The binder covered a largely helical surface of a dATP/dGTP diphosphohydrolase N-terminal domain-containing protein. Aromatic and small nonpolar side chains lay there beside charged residues and stretches of loop, and an 88-residue minibinder met them with its second and third helices. All structures and binding effects described here were computed, and none is an experimental measurement.

Target sequence: MSKGKWICTECGKLEKDCLCLLDAENFEADMVNHPPHYKDASGVECCQVTDLMMFNAASCFKYLYRCGNKWDDIEDLKKAVWYAKRSYLTGDNEQPNSLEWDNNIKNIASYREGGIYKAMTAIRSYSWVAVAAFIENEIARLESEQ

Starting binder sequence: QLTEEELDKQYNKLQKEKLKRLEEKLKKKGKKKFTPIEIATLMFEAGEETSDEALKSGVLSEEDAAKIRYRSYESKDEYFFKVLEKSQ

Folding the sequences together gives this model.
């Protein structure tokens, strides 16, 4: 089962196949009144999680959220781990005090497997060193399979 | 429904149980040194098992358990490094 594939909420196509943003007139109007959002299989938008987080933490989660295609994931995972390390180096303890935030991550993560699932779960605990470890292990695993 | 003080007490109790499970897992592996990924994996397992037992026992609602799970009165990274140092 393909988890983590991005689907345009307006046309239902994968992000790479989506044509909704090609019409410049509709694009500008839609960006103001109805900004396009992409949802993964969970139905939870990435911004529902990241809007409550500081930049490095939010960026880490965003790149994990984008994952869903093995070797295409390696570049995003490298970015995610960089931001996880930034989060622990800057001492980010600003975990959102929101049950909805926690449930949103849980629901998103339930459609992931292996190291990506574990990394998202570690974000629910703001364990940035663990997040980085799981992401690095996943990168190594994927690189060994190339 | 639990008060904030009661939630803090349950959090501390569950953290002690998680740490006990983690120490048992480290001992069972029979190793003197652990890599960061090994520690992260065992911490993940201990956390999941502790959460599952708390929910199964019926002592905590899912809402209260979630409030306890993501609360942090100590840096999780500080604790991670303490375990890593002891394993060296």
């Amino acid at each position: 089962m393909s988890k983590g594939k991005w689907i345009c909420t307006e046309c239902g196509k994968l992000e790479k196949d989506c044509l909704c943003l090609l019409d410049a007139e509709n694009f500008e109007a839609d960006m103001v009144n109805h900004p396009p959002h992409y949802k993964d299989a969970s139905g939870v938008e990435c911004c529902q999680v990241t809007d409550l987080m500081m930049f490095n933490a939010a960026s880490c989660f965003k790149y994990l959220y984008r994952c869903g295609n093995k070797w295409d994931d390696i570049e995003d995972l490298k970015k995610a781990v960089w931001y996880a390390k930034r989060s622990y180096l800057t001492g980010d303890n600003e975990q959102p005090n929101s049950l909805e935030w926690d449930n949103n991550i849980k629901n998103i993560a339930s459609y992931r497997e292996g190291g990506i699932y574990k990394a998202m779960t570690a974000i629910r605990s703001y364990s940035w060193v663990a997040v980085a470890a799981f992401i690095e292990n996943e990168i190594a695993r994927l690189e060994s399979e190339q | 429904q639990l008060t904030e003080e009661e939630l803090d007490k349950q959090y501390n109790k569950l953290q002690k149980e998680k740490l006990k499970r983690l120490e048992e897992k480290l001992k069972k592996k029979g190793k003197k040194k652990f890599t960061p990924i090994e520690i992260a994996t065992l911490m993940f397992e201990a956390g999941e098992e502790t959460s599952d037992e708390a929910l199964k026992s019926g002592v905590l609602s899912e809402e209260d358990a979630a409030k306890i799970r993501y609360r942090s009165y100590e840096s999780k990274d500080e604790y991670f490094f303490k375990v890593l140092e002891k394993s060296q």

Each trial made substitutions in the template, the best design up to that point, and was judged against it.

## Trial 1: I37A and A40E

I37A and A40E changed two residues in the binder's second helix. I37 had rested against target F134 and N137, and A40 against target A130 and F134. The variant was predicted to bind much more weakly and was discarded. It could not be placed reliably on the target. Trimming a hydrophobic side chain and putting a charge against a nonpolar patch could each have been costly.

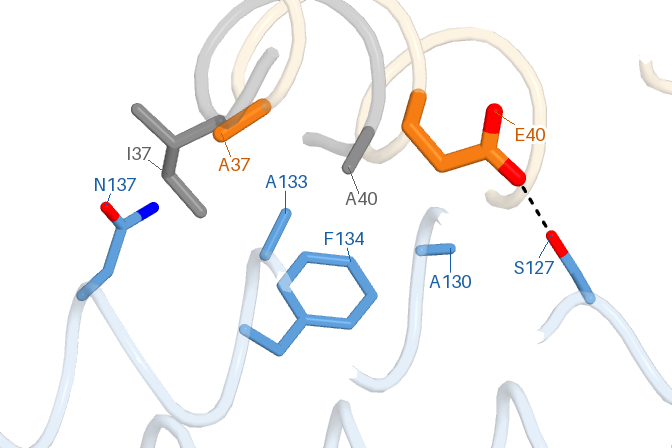
I37A and A40E near target A130, A133, F134 and N137, with old side chains in gray, new ones in orange and target residues in blue. Dashes in these pictures mark polar contacts in a single prediction; the text follows the consensus of the predictions, so the two can differ.

## Trial 2: F44W and E48D

F44W enlarged a binder ring that lay among target Y117, K118, T121 and F134, while E48D shortened a side chain that grazed Y117 and T121. The calculation strongly disfavored the pair, and the template stood. No dependable binding arrangement emerged. Tryptophan may have fitted the site poorly, although its effect could not be separated from that of E48D.

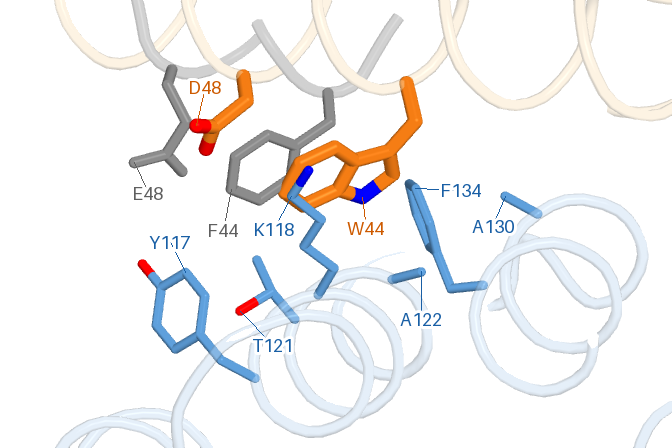
F44W and E48D near target Y117, K118, T121 and F134.

## Trial 3: Q1N

Q1N shortened the binder's first residue, which had no consistent contact with the target. The substitution was predicted to be deleterious and was dropped. The variant's placement was uncertain, and the contacts offered no explanation.

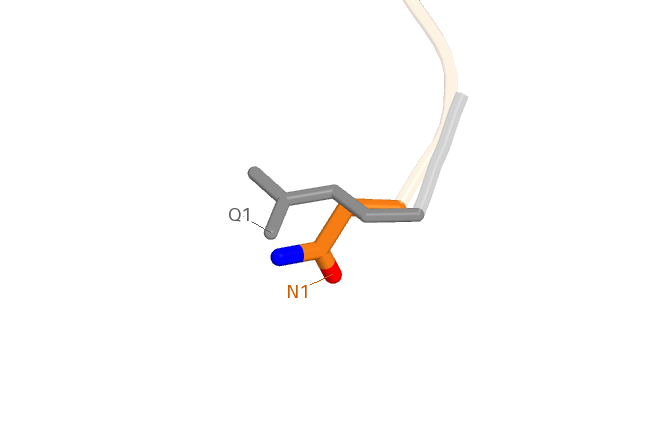
Q1N, with no target residue close enough to be drawn.

## Trial 4: P36I and I37V

P36I and I37V altered neighbors in the second helix. Binder P36 had brushed target A133, and I37 had lain against target F134 and N137. The predicted effect was negative, so neither was kept. The modelled complex was unreliable, but valine's shorter reach or the loss of proline's rigidity might have contributed.

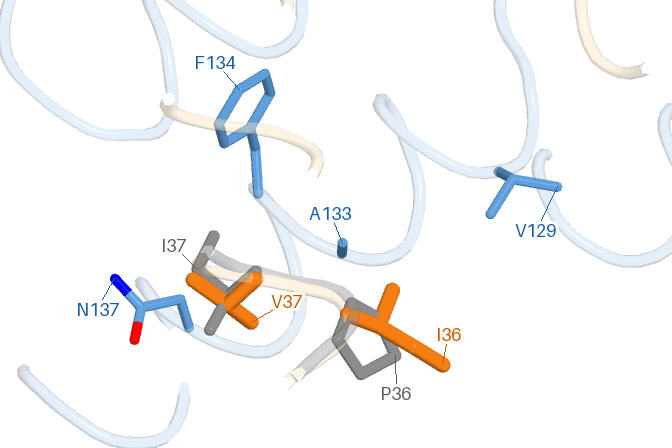
P36I and I37V near target V129, A133, F134 and N137.

## Trial 5: T41N and K76D

T41N replaced a binder residue in faint contact with target F134. K76D reversed a charge in the third helix, where lysine had skimmed target S125, Y126 and S127. This variant was predicted to bind much more tightly and became the template.

N41 formed a hydrogen bond with target K118, and D76 sat against target S127 and hydrogen-bonded to it. Binder D77 also gained contact with S127, and binder E62 formed a salt bridge with target K106. Both new side chains offered oxygen acceptors to nearby donors, which probably turned marginal contacts into specific ones. Their separate contributions were unknown.

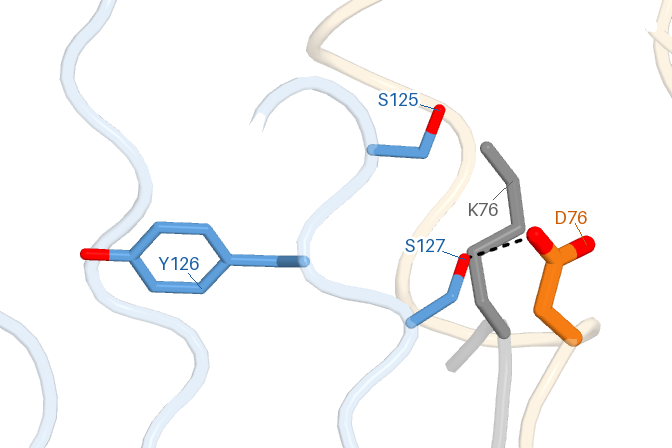
K76D beside target S125, Y126 and S127.

## Trial 6: S72T and D77N

S72T added a methyl group to a binder residue that lightly touched target Q95 and S125. D77N removed the charge from one that contacted target Y88, S127 and V129 and hydrogen-bonded to the backbone of W128 and V129. The pair was predicted to be neutral and was not adopted.

N77 preserved those interactions, presumably because asparagine has aspartate's length and can still accept hydrogen bonds. T72 only grazed target N93 and Q95. Binder E62 lost its salt bridge at no evident cost.

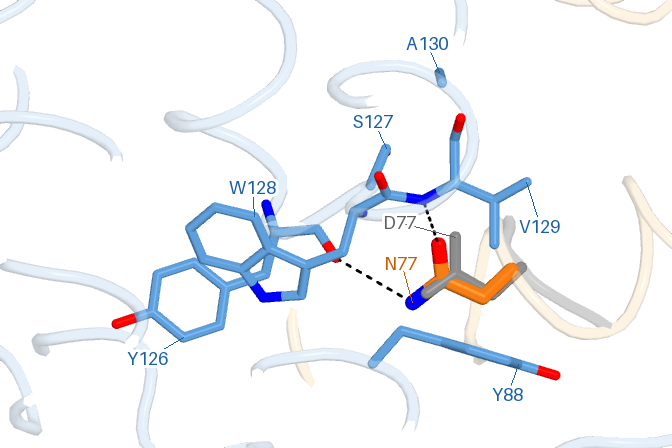
D77N near target Y88, S127, W128 and V129.

## Trial 7: R69H and D77E

R69H replaced a binder arginine that lay against target R124 despite their like charges, and D77E lengthened the side chain bonded to the backbone of target W128 and V129. Weaker binding was predicted, and the template was retained.

H69 made only slight contact with target Q95 and N97. E77 still touched target Y88 and V129 but lost the backbone hydrogen bonds. The binder shifted, and its F80 left target A130. Glutamate's extra methylene group may have put the carboxylate out of position, though R69H could also have contributed.

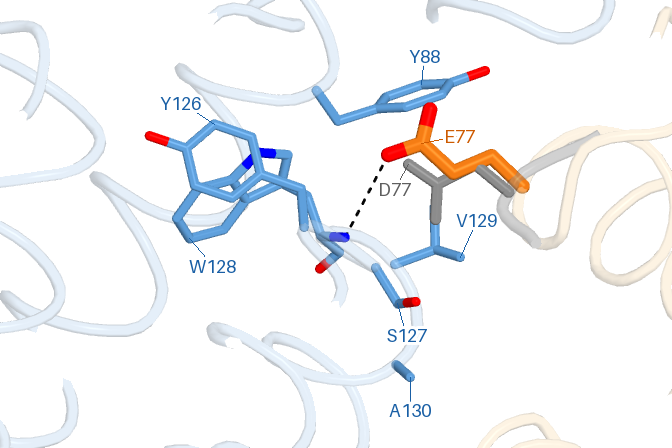
D77E near target Y88, S127, W128 and V129.

## Trial 8: Y73W and F80A

Y73W enlarged a binder residue with no persistent target contact, while F80A removed a ring that covered target V129 and A130. The combination was predicted to be damaging and was set aside.

W73 found no stable partner, and A80 scarcely reached V129. Binder S72 gained contact with target Y126, but D76 no longer sat snugly against target S127 and the E62 salt bridge disappeared. Lost nonpolar coverage at position 80 was a plausible cause, although it was not tested alone.

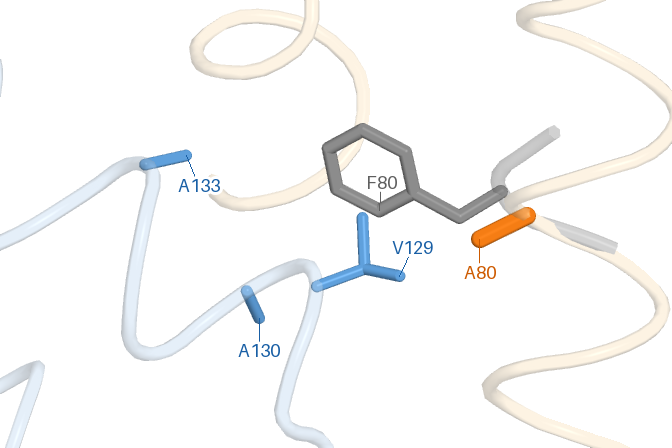
F80A near target V129, A130 and A133.

## Trial 9: R69Y

R69Y removed the binder's positive charge lying against target R124. The variant was predicted to bind about as well as the template, which stayed unchanged. Y69 lightly touched target Q95, R124 and S125, and binder E62 again lost its salt bridge. Either the repulsion between the arginines mattered little, or its relief was offset by the lost contacts.

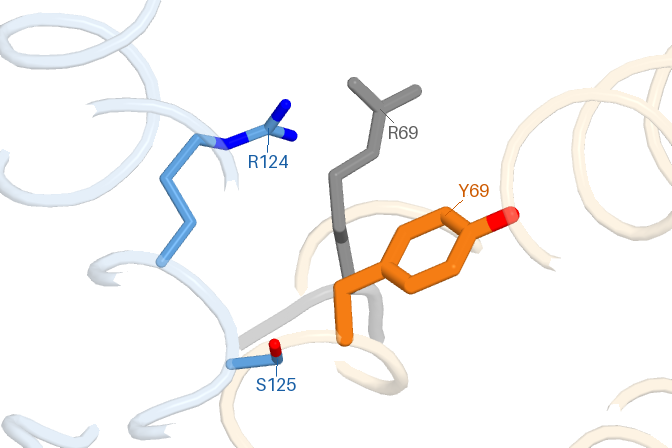
R69Y beside target R124 and S125.

## Trial 10: A40R and E63Y

A40R placed a long, charged side chain where binder alanine had met target A130 and F134. E63Y replaced a third-helix residue resting on target L99. The predicted effect was strongly negative, and both were rejected. The calculation found no convincing placement for the binder. As with glutamate earlier, a larger, charged residue at position 40 probably suited the nonpolar patch poorly, but each had come with another substitution.

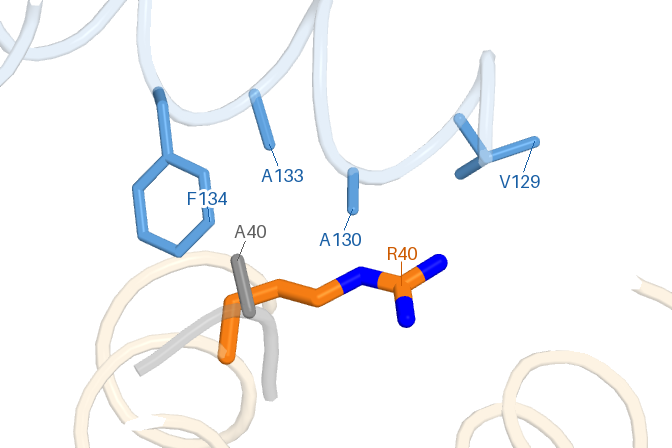
A40R near target V129, A130, A133 and F134.

## Trial 11: P36L

P36L changed only the binder proline that brushed target A133. The calculation disfavored it, and proline was kept. L36 grazed target V129 and A133, and binder I37 gained contact with A133, while binder Y70 lost a backbone hydrogen bond to target Q95. These small changes did not clearly explain the result. Isoleucine at position 36 had also appeared in a disfavored variant, so proline may have helped shape this part of the helix.

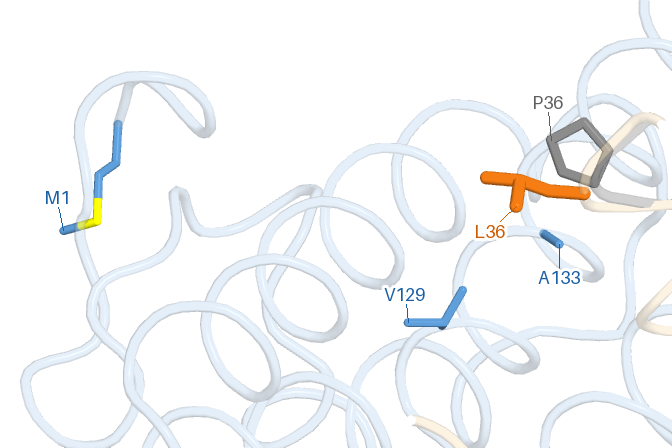
P36L near target M1, V129 and A133.

## Trial 12: F81L

F81L exchanged an aromatic side chain for an aliphatic one where the binder's third helix met target M1, Y88 and V129. The substitution was predicted to be beneficial and entered the template. L81 retained Y88 and V129, though not M1 in this model. No added contact accounted for the gain, but the smaller, more flexible leucine may have fitted the surface more easily.

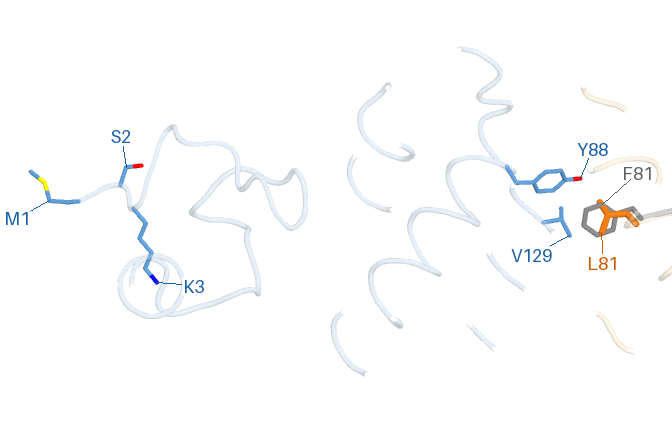
F81L near target M1, Y88 and V129.

## Trial 13: F44V and Y70L

F44V and Y70L replaced two binder rings. F44 had contacted target Y117, K118, T121 and F134, and Y70 had made a backbone hydrogen bond to target Q95. Binding was predicted to be far weaker, so the template remained.

V44 reached only F134. L70 lay against target S98, L99 and W101 without the bond to Q95, and binder E63 lost contact with L99. Valine was probably too small to fill the site around position 44, although Y70L may have shared the blame.

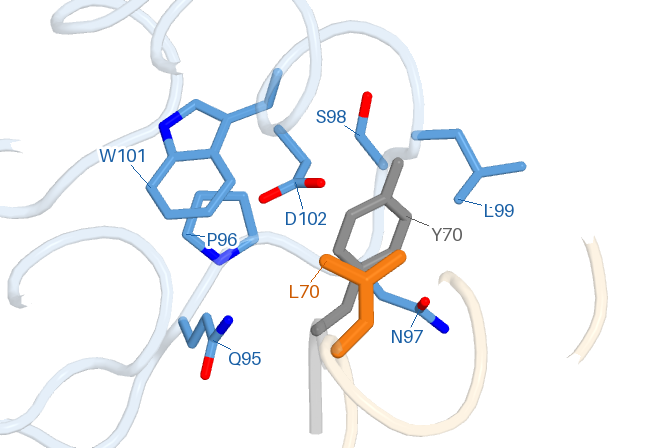
Y70L near target Q95, S98, L99 and W101.

## Trial 14: A40T and N41H

A40T added a branched, polar side chain where the binder faced target A130 and F134. N41H replaced the binder's hydrogen-bond partner for target K118. The pair was predicted to be highly deleterious and was not carried forward. No trustworthy complex was obtained. Threonine may have crowded the nonpolar patch, and histidine may have been unable to reproduce asparagine's bonding geometry.

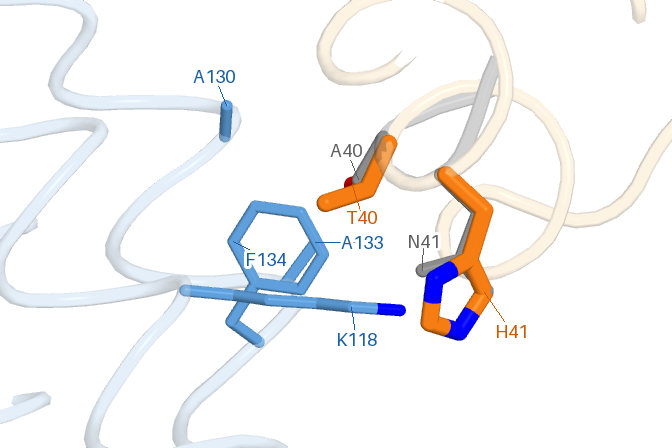
A40T and N41H near target K118, A130, A133 and F134, with the two designs superimposed.

## Trial 15: S72T and Y73G

S72T changed a binder residue whose backbone now hydrogen-bonded to target Q95, and Y73G removed a ring with no steady target partner. The variant was predicted to bind more tightly and became the template.

G73 formed a hydrogen bond between its backbone and that of target S125, which T72 lightly touched. Neither position 72 nor binder Y70 kept its backbone bond to Q95. Glycine usually destabilizes a helix, but here the absence of a side chain may have let the two main chains approach. S72T had earlier been part of a neutral pair, which pointed toward Y73G without isolating it.

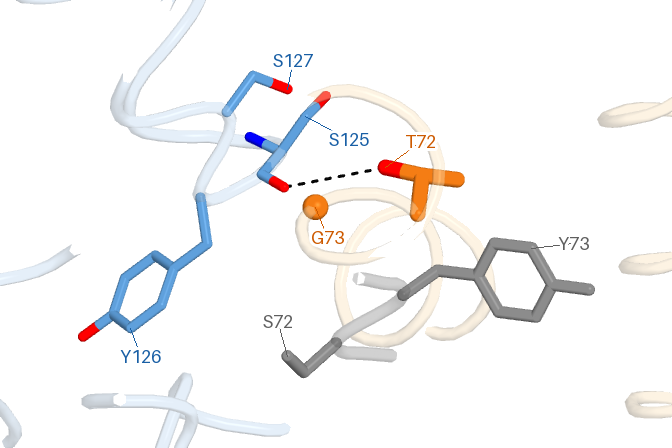
S72T and Y73G near target S125, Y126 and S127, with the two designs superimposed.

## Trial 16: N41E and D76T

N41E and D76T altered the binder residues that hydrogen-bonded to target K118 and S127, respectively. The calculation strongly disfavored this variant, and the template stood.

E41 made a salt bridge with K118 and contacted target F134. T76 only skimmed S127, which gained a hydrogen bond from binder D77 instead. Threonine was probably a poor replacement for the carboxylate, or glutamate's charge may have been costly to bury beside F134. A new salt bridge was evidently no guarantee of a predicted gain.

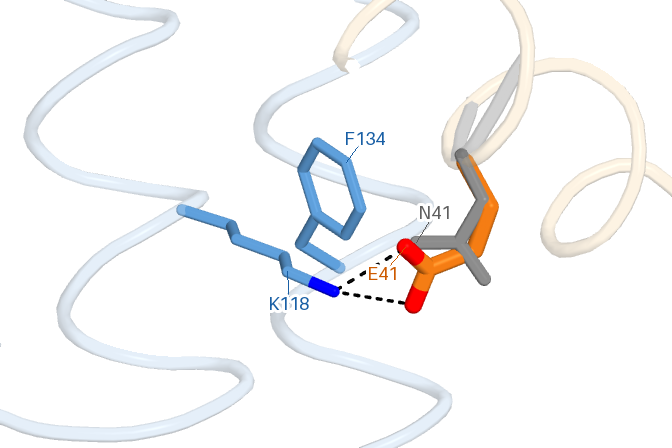
N41E beside target K118 and F134.

## Trial 17: F44Y and E48D

F44Y added a hydroxyl to the binder ring among target Y117, K118, T121 and F134, while E48D shortened a residue that grazed T121. The pair was predicted to be severely damaging and was discarded.

Y44 lost F134, and D48 had no consistent partner. The binder shifted, separating its E63 and A66 from target L99 and breaking the hydrogen bond from its E74 to target N93. The site may have demanded phenylalanine's particular size and nonpolar character. However, both tyrosine and tryptophan had been accompanied by E48D, which remained a possible cause.

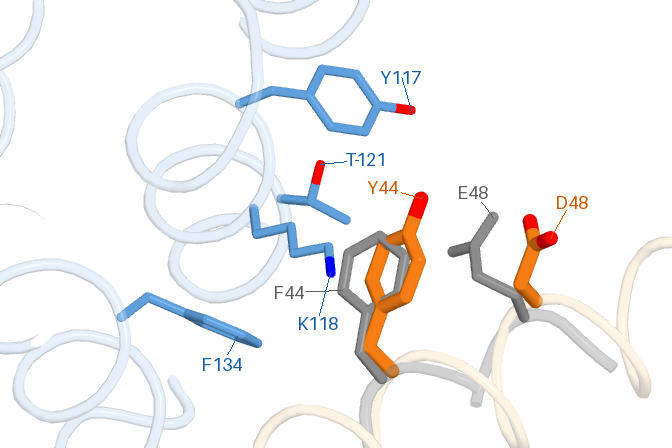
F44Y and E48D near target Y117, K118, T121 and F134.

## Trial 18: D77N

D77N, now alone, replaced the binder carboxylate that contacted target Y88, S127 and V129 and bonded to the backbone of W128 and V129. It was predicted to be tolerated, without advantage, so aspartate stayed. N77 kept all these interactions, although binder E74 lost its bond to target N93. Shape and hydrogen bonding therefore appeared to matter more than charge at position 77.

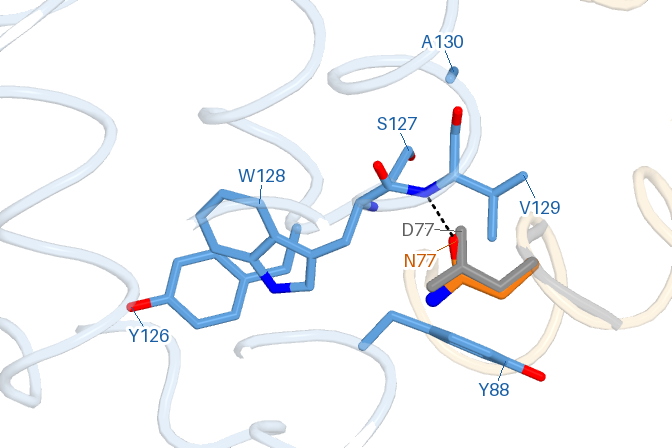
D77N near target Y88, S127, W128 and V129.

## Trial 19: A40V and D77L

A40V enlarged the binder residue resting on target F134, and D77L made nonpolar the side chain bonded to the backbone of target W128 and V129. The variant was predicted to bind far more weakly and was rejected.

V40 contacted target A130, A133 and F134, and binder I37 also reached A133. L77 touched only V129, while binder F80 lost target A130 and binder L81 lost target Y88 and V129. Leucine's side chain cannot form hydrogen bonds, which probably loosened this end of the third helix. Valine may also have wedged the surfaces apart despite its added contacts.

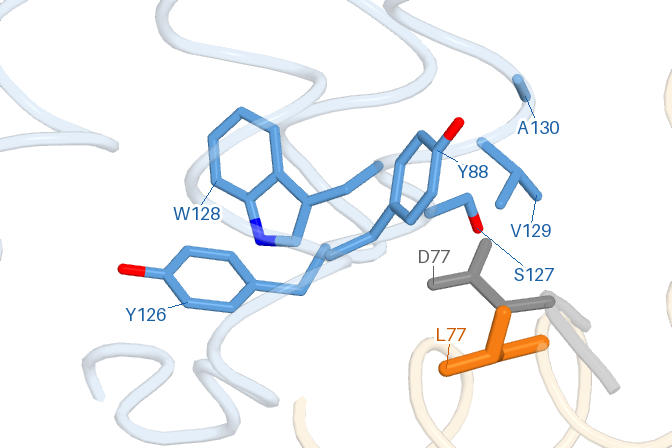
D77L near target Y88, S127, W128 and V129.

## What the predictions favored

The best design came from trial 15 and carried T41N, S72T, Y73G, K76D and F81L. It was predicted to bind much more tightly than the starting binder, with a confidently modelled interface.

Final binder sequence: QLTEEELDKQYNKLQKEKLKRLEEKLKKKGKKKFTPIEIANLMFEAGEETSDEALKSGVLSEEDAAKIRYRTGESDDEYFLKVLEKSQ

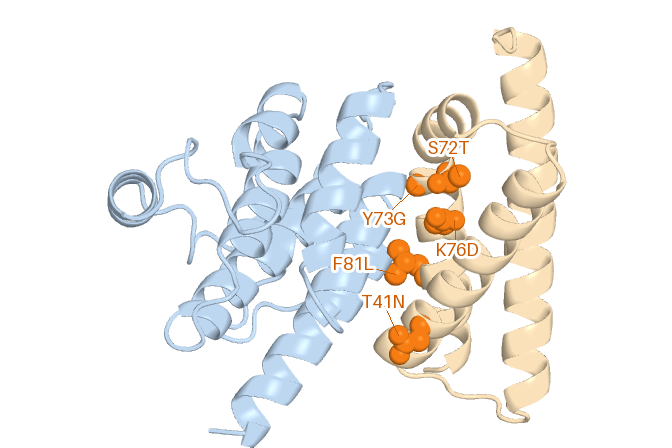
The final complex, with the target in pale blue, the binder in pale orange and side chains that differ from the start as orange spheres.

On the binder's second helix, the predictions favored a close nonpolar fit around target F134: isoleucine at 37, alanine at 40 and phenylalanine at 44, the last also reaching target Y117, K118 and T121. Proline was preferred at 36, and asparagine at 41 supplied a hydrogen bond to target K118.

On the third helix, they favored close approach and short polar side chains along target residues 125 to 129. Glycine at 73 met the S125 backbone, aspartate at 76 bonded to S127, and aspartate or asparagine at 77 bonded to the backbone of W128 and V129. Phenylalanine at 80 and leucine at 81 covered V129 and its surroundings. Position 69 tolerated tyrosine, and the salt bridge to target K106 appeared dispensable.

The predictions argued against enlarging or charging binder position 40, replacing F44, stripping the ring from position 80, and putting a longer or nonpolar side chain at 77. Most of this evidence came from paired substitutions, so the overall pattern was firmer than the case for any single residue.